# Mutating a nanobody against Gar1

The target was the H/ACA RNA-protein complex component Gar1, from Methanomicrobiales.

Target sequence: MKVIGRINAICGRRLMIVRCDAAQLPKLYSIVVDQRMHPVGKIMDLFGNVSKPYATVLCQDQCTSQPGEKVFAR

Starting nanobody, numbered sequentially along the chain: QVQLQESGGGLVQPGSSLRLSCAASGFTFSNYAMHWVRQAPGKGPEWVSIISHDGSQTNYATSVKGRFSISRDNPSKTLYLQMNSLRPEDSAVYYCARLNDYIDDSTDDLFGYFYRGQGTQVTVSS

Here is the predicted structure of the unmutated complex.
Amino acid sequence: MKVIGRINAICGRRLMIVRCDAAQLPKLYSIVVDQRMHPVGKIMDLFGNVSKPYATVLCQDQCTSQPGEKVFAR
Amino acid sequence: QVQLQESGGGLVQPGSSLRLSCAASGFTFSNYAMHWVRQAPGKGPEWVSIISHDGSQTNYATSVKGRFSISRDNPSKTLYLQMNSLRPEDSAVYYCARLNDYIDDSTDDLFGYFYRGQGTQVTVSS
């Protein structure tokens, strides 16, 4: 289980924006879990620049996590 | 400059279908995932759908799944949204959207994450 980063925003009900660690970019379509290893969603897009990368995570049903929380790649 | 131009909106009755189009220019369209986002009057933006850069992966908001279909044509740099079985709650301005290359640290606006066009109005009423 590898840290992706912290939730920056929740857009609508299902789209999560995560600020990633530039040293450990996640792979597209990776499964994302919370700190309790519960599935959150899947990475659908990567954007930003090399020093400030972001990922979009599509939540399974609705995003229940809060901005500021850490999320992890499984 | 990234430019996105939505079209195909209109006034329709419940149960009708509409097909939205979005012409893209100013970037390599086939390198980017594309989104549809909508905003009803007095509400915040609602994410609707995503399609991967090559079209192989799609997903939808729960409220539209099974009724809407996103597609793209990379040679013509065009994004589509087929909307079937339209309901009054689907009434909104629909935006074709791509995520920004740059995010300012002070960005706190959800639309600050996306390039988008001026939108196309969809109104579903009896």

The structures and binding effects described here may be plausible, but all were computed rather than measured.

## Candidate 1: Y113W

Y113W put a larger aromatic ring in place of the binder's Tyr113, in CDR3. The starting design had no reliable placement on Gar1, so the tyrosine's contacts were unknown. The Y113W form of the binder was predicted to grip the target less tightly. It could not be placed reliably either, which left no contacts to explain the loss.

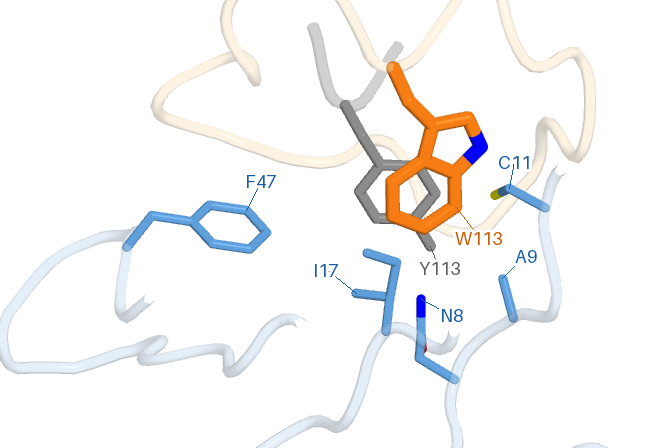
Y113W near target Asn8, Ala9, Cys11, Ile17 and Phe47, with the old side chain gray, the new one orange and the target's residues blue. Dashes in these pictures mark polar contacts in a single prediction; the text goes by what most predictions agree on, which may be fewer bonds.

## Candidate 2: S52W

S52W replaced the binder's small, polar Ser52, a CDR2 residue with no assignable contacts, with a bulky tryptophan. Relative to the running best, still the starting design, S52W weakened the predicted association with the target. The binding geometry remained uncertain, so the structure offered no reason, and the serine stayed.

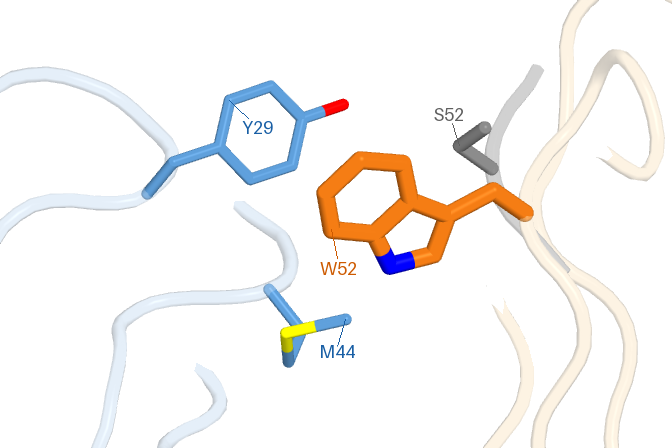
S52W shown with target Tyr29 and Met44.

## Candidate 3: Y113T

Y113T exchanged the ring of binder Tyr113, whose partners were still unknown, for a short, branched side chain with a hydroxyl. With Y113T, the binder appeared in the prediction to bind the target less tightly. Again no dependable complex emerged. Since both a larger and a smaller residue had lost ground, tyrosine's size may have suited this position.

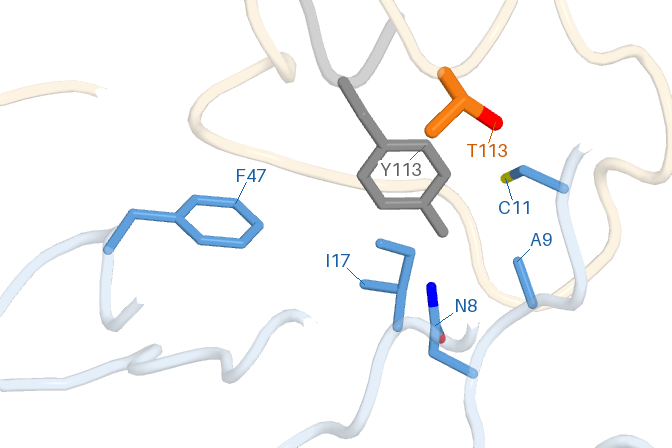
Y113T shown with target Asn8, Ala9, Cys11, Ile17 and Phe47.

## Candidate 4: L110F

L110F turned the binder's Leu110, another CDR3 residue without established contacts, into an aromatic one. The L110F form was predicted to grip the target more tightly. The binder now took up a credible position, with Phe110 resting against target Cys11. A broad, flat ring plausibly covered this small, largely nonpolar strand residue better than a branched leucine could. L110F was carried forward as the running best.

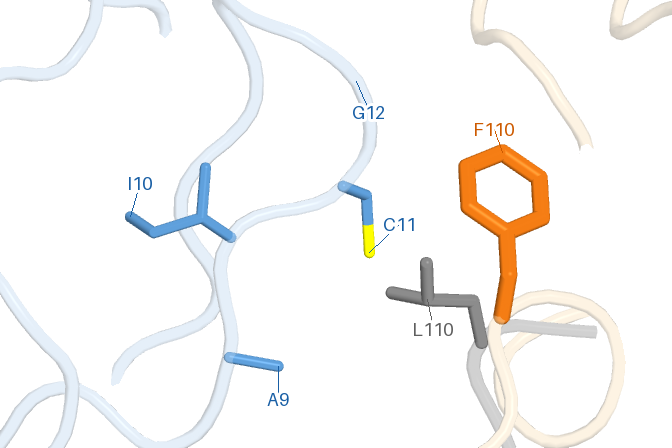
L110F shown with target Ala9, Ile10, Cys11 and Gly12.

## Candidate 5: H53R

H53R placed a long, positively charged side chain in CDR2, where binder His53 had made no consistent contact with Gar1. Relative to the running best, H53R left the computed association essentially unaltered. Arg53 only grazed target Leu28, Tyr29 and Asp45, while binder Asp105 lost its hydrogen bonding to target Tyr54. The arginine came near an acid without forming a salt bridge, which may be why it added nothing. It was not kept.

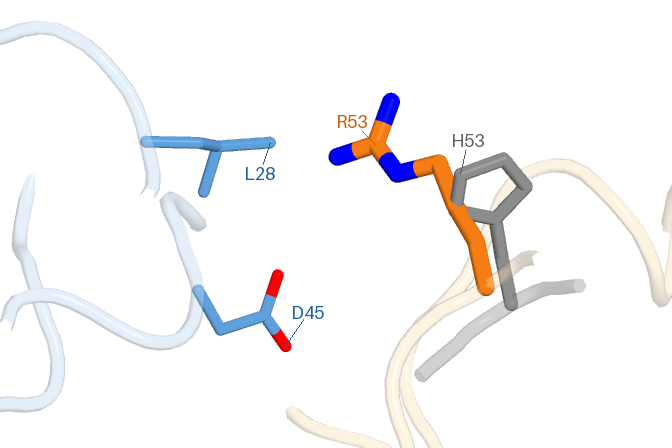
H53R shown with target Leu28 and Asp45.

## Candidate 6: N59L

The binder's Asn59, in CDR2, lay against target Leu58, and N59L swapped its amide for a hydrophobic group of similar size. With N59L, the binder was predicted to bind the target far less tightly. It no longer had a well-defined position on Gar1. Pairing leucine with leucine looks reasonable on paper, but the site probably depended on the amide's polarity or its flat shape.

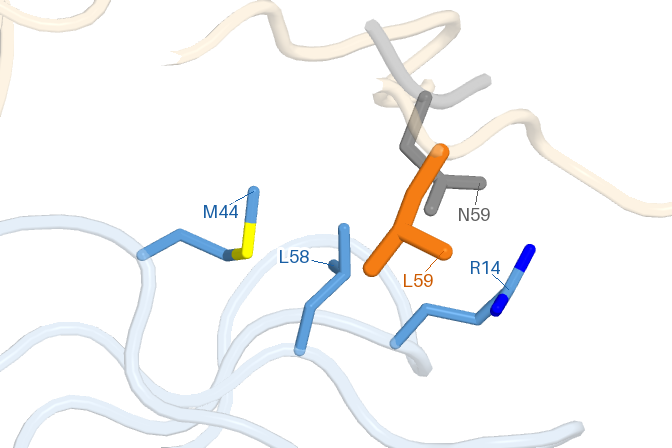
N59L shown with target Arg14, Met44 and Leu58.

## Candidate 7: F114I

F114I removed the ring of binder Phe114, a CDR3 residue that leaned on target Leu15. The F114I form was expected to grip the target about as tightly as the running best. Ile114 had no lasting target contact, binder Tyr113 came off target Cys11, and the backbone of binder Asp105 lost its hydrogen bond to target Tyr54. New hydrogen bonds joined binder His35 to target Asp45, binder Thr62 to target Arg14, and the backbones of binder Pro45 and target Gly12. Gains and losses may have cancelled, and Phe114 stayed.

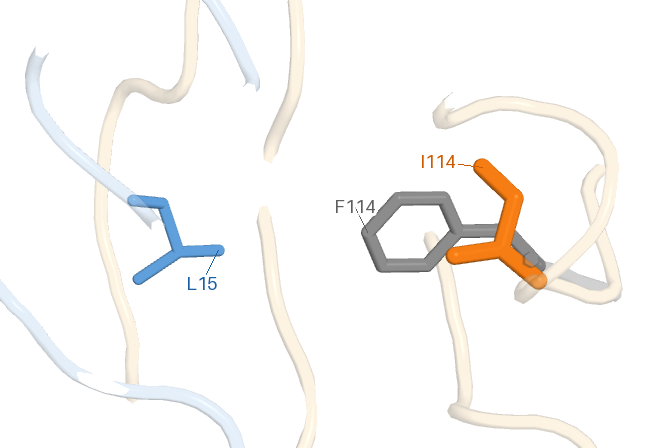
F114I shown with target Leu15.

## Candidate 8: F110H

F110H put a smaller, polar ring where the binder's Phe110 covered target Cys11. Relative to the running best, F110H weakened the modelled association with the target, and the binder's placement became uncertain again. Phenylalanine had now outdone both leucine and histidine, suggesting that this spot favored a side chain that was both aromatic and hydrophobic.

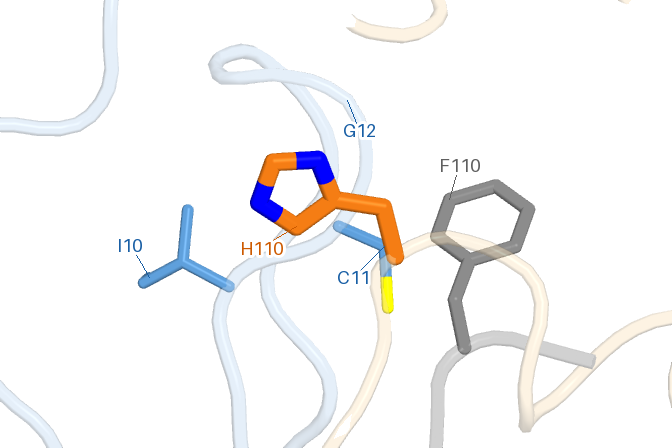
F110H shown with target Ile10, Cys11 and Gly12.

## Candidate 9: D105F

The binder's Asp105, in CDR3, formed a salt bridge with target Arg19 and hydrogen bonded to target Tyr54. D105F replaced it with a nonpolar ring. With D105F, the binder appeared in the model to bind about as tightly as before. Phe105 settled against target Asn8, Ala9, Ile17 and Tyr54, and binder His35 reached target Leu15. However, binder Leu99, Ile103 and Tyr113 lost contacts with target Asp45, Tyr54 and Asn8, respectively. The new packing apparently just repaid what was given up, and the mutation was set aside.

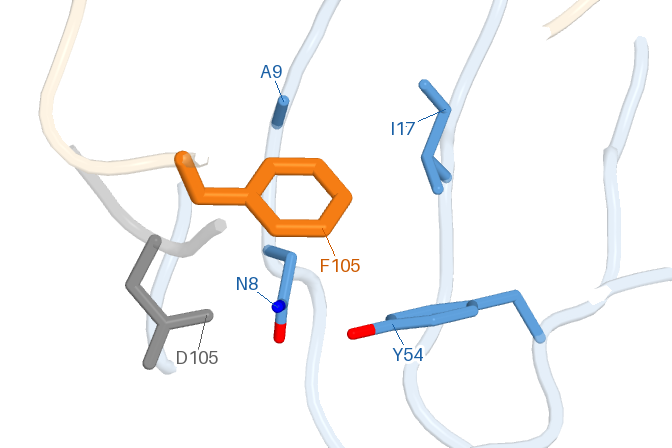
D105F, with the old binder laid onto the new pose, shown with target Asn8, Ala9, Ile17 and Tyr54.

## Candidate 10: Y32R

Y32R introduced a positive charge into CDR1, where binder Tyr32 had no persistent partner on the target. The Y32R form was predicted to grip the target far more tightly. Arg32 made a salt bridge with target Asp45 and lay against target Phe47. Arginine likely suited this strand because it could pair with the acid while presenting its long side chain to the nearby ring.

Elsewhere, binder His35 gained packing with target Leu15. There were apparent costs too: binder Lys65 approached the like-charged target Arg14, binder Leu99 left target Asp45, and binder Asp105 lost its salt bridge to target Arg19 and its backbone hydrogen bond to target Tyr54. The running best became Y32R/L110F.

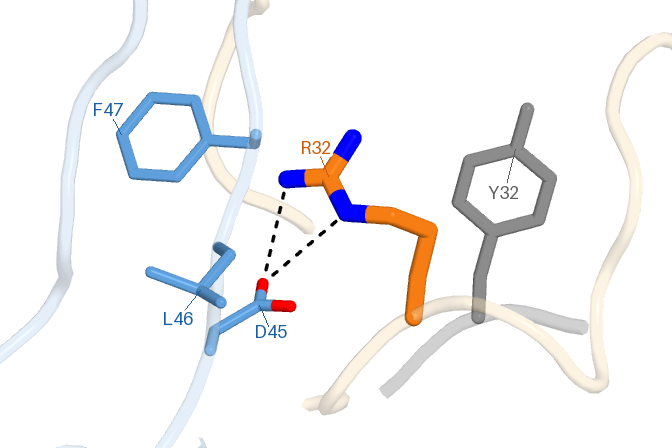
Y32R shown with target Asp45, Leu46 and Phe47.

## Candidate 11: H35I

H35I substituted a branched hydrocarbon for the binder's His35, the CDR1 residue now packed against target Leu15. Relative to the running best, H35I greatly weakened the predicted association. Ile35 only brushed that leucine. Binder Leu99 gained contact with target Ile17 and binder Lys65 moved away from target Arg14, but binder Asn59 and the backbone of binder Tyr60 lost their hydrogen bonds to the same arginine. Histidine's shape may have helped seat this whole part of the interface.

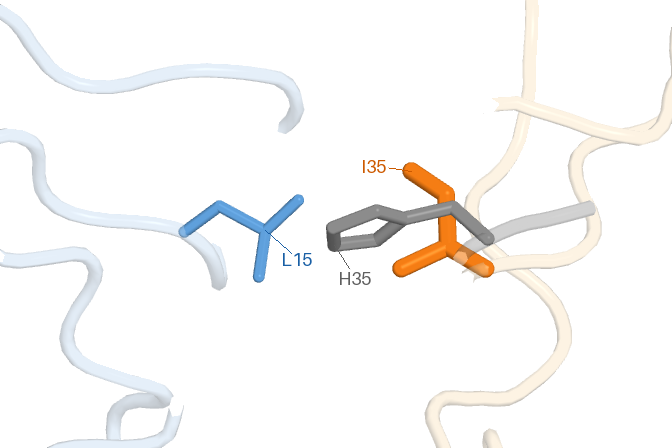
H35I shown with target Leu15.

## Candidate 12: D54G

D54G removed the side chain of binder Asp54, which made only glancing contact with target Tyr29 from CDR2. With D54G, the binder was computed to bind the target roughly as tightly. Gly54 had no stable contact, while binder Arg32 added packing against target Asp45. The aspartate seemed to contribute little at this stage, but removing it brought no advantage, so it remained.

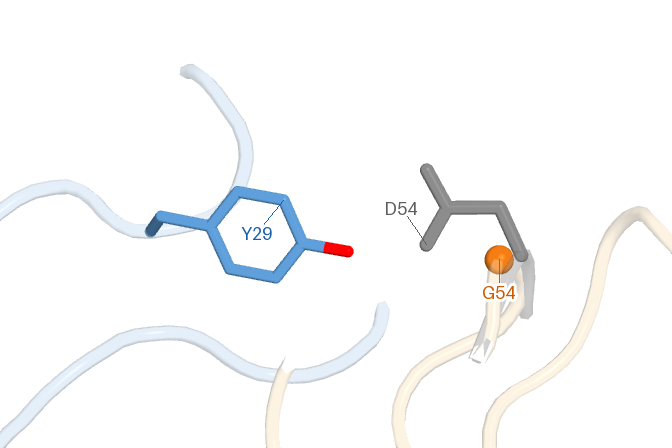
D54G shown with target Tyr29.

## Candidate 13: D101L

The binder's Asp101, in CDR3, sat against target Gly48 and hydrogen bonded to its backbone. D101L replaced the acid with a somewhat bulkier, nonpolar side chain. The D101L form was predicted to grip the target far less tightly. No trustworthy arrangement of the complex remained, so this candidate alone could not distinguish a missed hydrogen bond from a poorly fitting leucine.

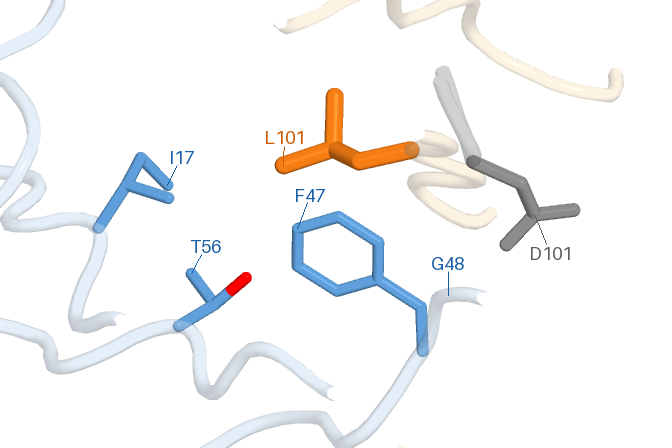
D101L shown with target Ile17, Phe47, Gly48 and Thr56.

## Candidate 14: D101A

D101A trimmed the same binder aspartate to a methyl group, again removing the carboxylate that bonded to target Gly48. Relative to the running best, D101A greatly strengthened the predicted association. Ala101 tucked against target Tyr54. Target Asp45 gained packing from binder Arg32 and a hydrogen bond from the backbone of binder Ala33, and binder Leu99 shifted from target Phe47 to Ile17. Target Arg14 lost its hydrogen bond with binder Asn59, but also its unfavorable closeness to binder Lys65.

Leucine had removed the charge too, so small size was the likely difference, perhaps letting the binder settle closer to the target's strands. The running best became Y32R/D101A/L110F.

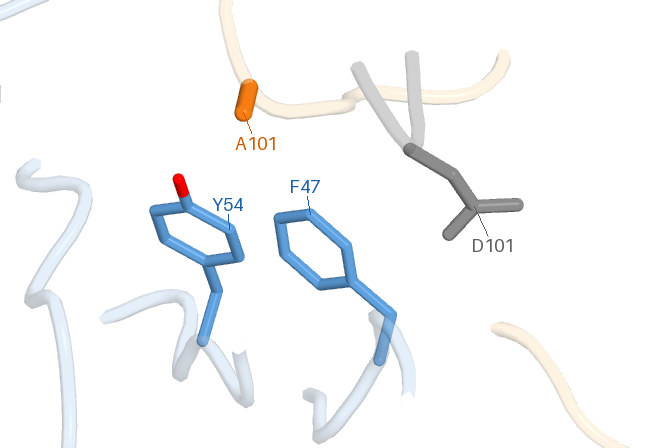
D101A, with the old binder laid onto the new pose, shown with target Phe47 and Tyr54.

## Candidate 15: R32Y

R32Y restored the original tyrosine in place of binder Arg32, which was salt-bridged to target Asp45 and packed against both it and Phe47. With R32Y, the binder appeared in the prediction to bind far less tightly, and its position on Gar1 became unclear. Ala101 evidently did not make the arginine dispensable, probably because the charge pair anchored the complex.

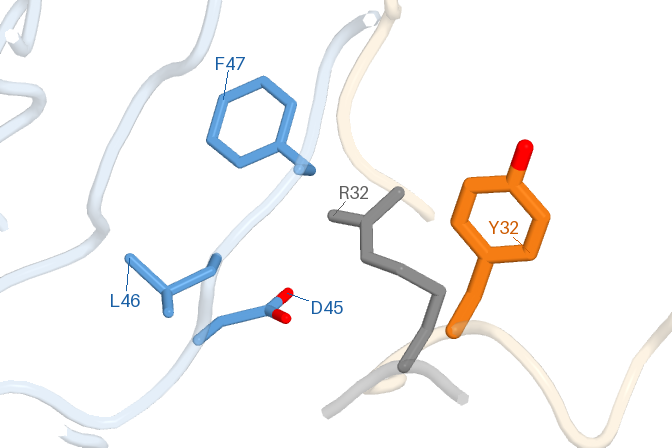
R32Y shown with target Asp45, Leu46 and Phe47.

## Candidate 16: R32V

R32V put a short, hydrophobic side chain where binder Arg32 spanned target Asp45 and Phe47. The R32V form was expected to grip the target far less tightly. This candidate also lacked a reliable binding geometry. Valine could not form the salt bridge, and it presumably had too little reach to compensate by packing.

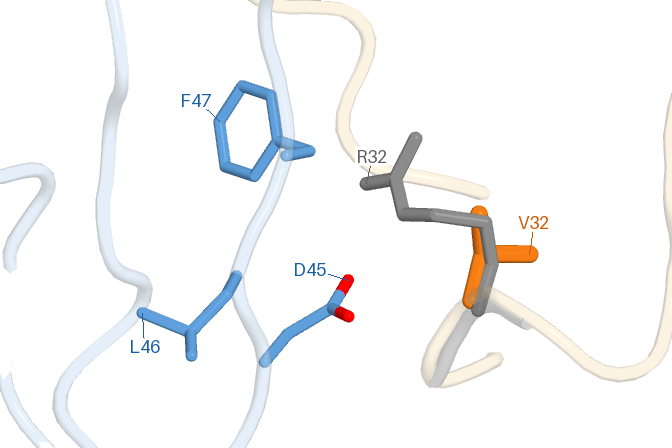
R32V, with the variant laid onto the earlier design's pose, shown with target Asp45, Leu46 and Phe47.

## Candidate 17: Y113L

In the running best, binder Tyr113 covered a nonpolar patch formed by target Ala9, Cys11 and Ile17. Y113L replaced its ring with a smaller aliphatic group. Relative to the running best, Y113L sharply weakened the computed association. Leu113 reached only target Cys11, and new packing and a backbone hydrogen bond from binder Ile103 to target Tyr54 did not make up the difference. Together with the earlier tryptophan and threonine results, this suggested that the patch favored tyrosine's particular shape over hydrophobicity or bulk alone.

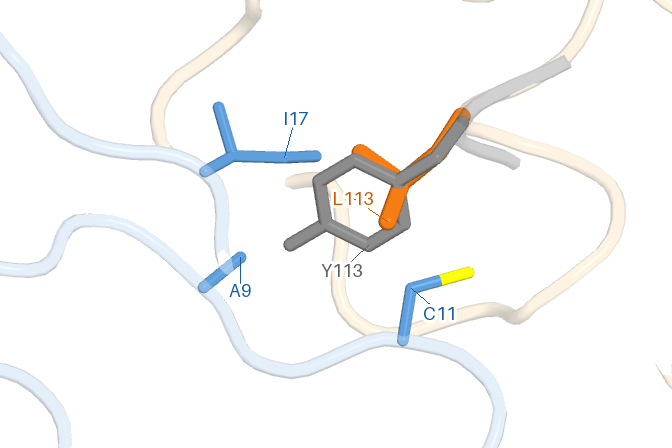
Y113L shown with target Ala9, Cys11 and Ile17.

## Candidate 18: R32I

R32I exchanged binder Arg32, the partner of target Asp45 and Phe47, for a hydrophobic residue slightly larger than valine. With R32I, the binder was predicted to bind far less tightly. Ile32 found no consistent partner. Binder Ala33 lost its backbone hydrogen bond to target Asp45, and binder Trp47 and Leu99 came off target Leu15 and Ile17, respectively. Binder Ile103 gained packing with target Tyr54, as did binder Phe114 with target Leu15. As with tyrosine and valine, the missing charge and reach were the likely cause.

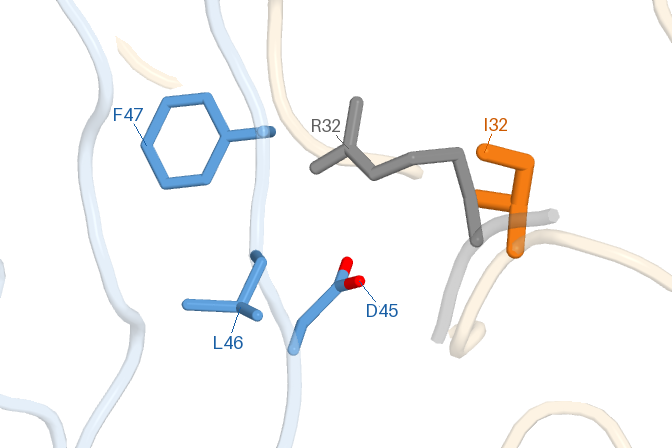
R32I shown with target Asp45, Leu46 and Phe47.

## Candidate 19: N59L

N59L came up again, now in the Y32R/D101A/L110F background, where binder Asn59 still rested on target Leu58. The N59L form was predicted to grip the target far less tightly, and once more it could not be placed with confidence. The asparagine's hydrogen bond to target Arg14 was already absent from the running best, so that bond could not account for both results. The contacts did not fully explain the preference.

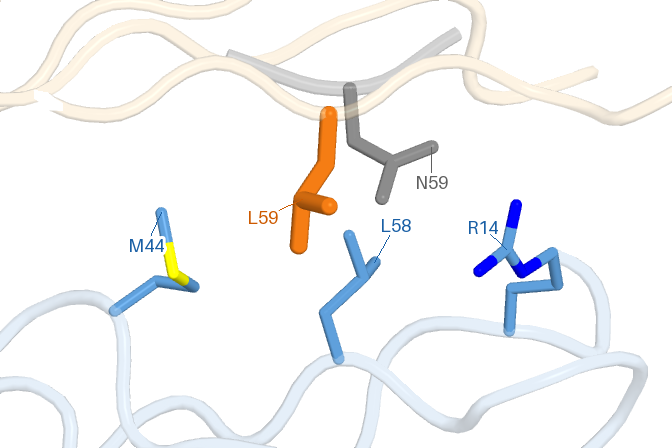
N59L shown with target Arg14, Met44 and Leu58.

## What the predictions favor against Gar1

The best design overall was Y32R/D101A/L110F, which had a confidently modelled interface and was predicted to bind far better than the starting nanobody.

Final sequence: QVQLQESGGGLVQPGSSLRLSCAASGFTFSNRAMHWVRQAPGKGPEWVSIISHDGSQTNYATSVKGRFSISRDNPSKTLYLQMNSLRPEDSAVYYCARLNAYIDDSTDDFFGYFYRGQGTQVTVSS

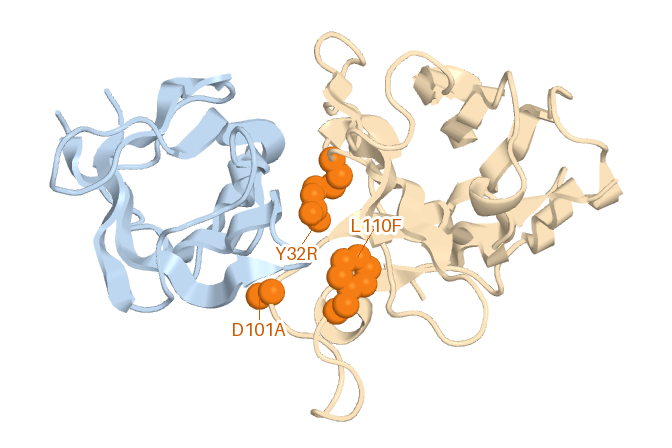
The whole final complex, with the target pale blue, the binder pale orange and the side chains that differ from the start as orange spheres.

The predictions favored arginine at binder position 32, pairing with target Asp45 and lying against Phe47, supported by a hydrogen bond from the backbone of binder Ala33. Placement mattered, since an arginine at binder position 53 brought no gain. In CDR3 they favored a small alanine at 101 against target Tyr54, a hydrophobic ring at 110 over target Cys11 and Gly12, and tyrosine at 113 across target Ala9, Cys11 and Ile17.

They also favored keeping binder His35 and Asn59, polar residues that faced target Leu15 and Leu58. Framework Trp47 of the binder packed against those same leucines and target Arg14, binder Ile50 against target Met44, and binder Leu99 against target Ile17 and Thr56, although no mutation tested their importance. Binder positions 53, 54, 105 and 114 each tolerated the substitution tried there.

The changes to avoid in the binder, by these predictions, were tyrosine or branched hydrophobic residues at 32, isoleucine at 35, tryptophan at 52, leucine at 59 or 101, histidine at 110, and tryptophan, threonine or leucine at 113. Even beside nonpolar parts of Gar1, a matching size, shape and charge appeared to count for more than added hydrophobicity.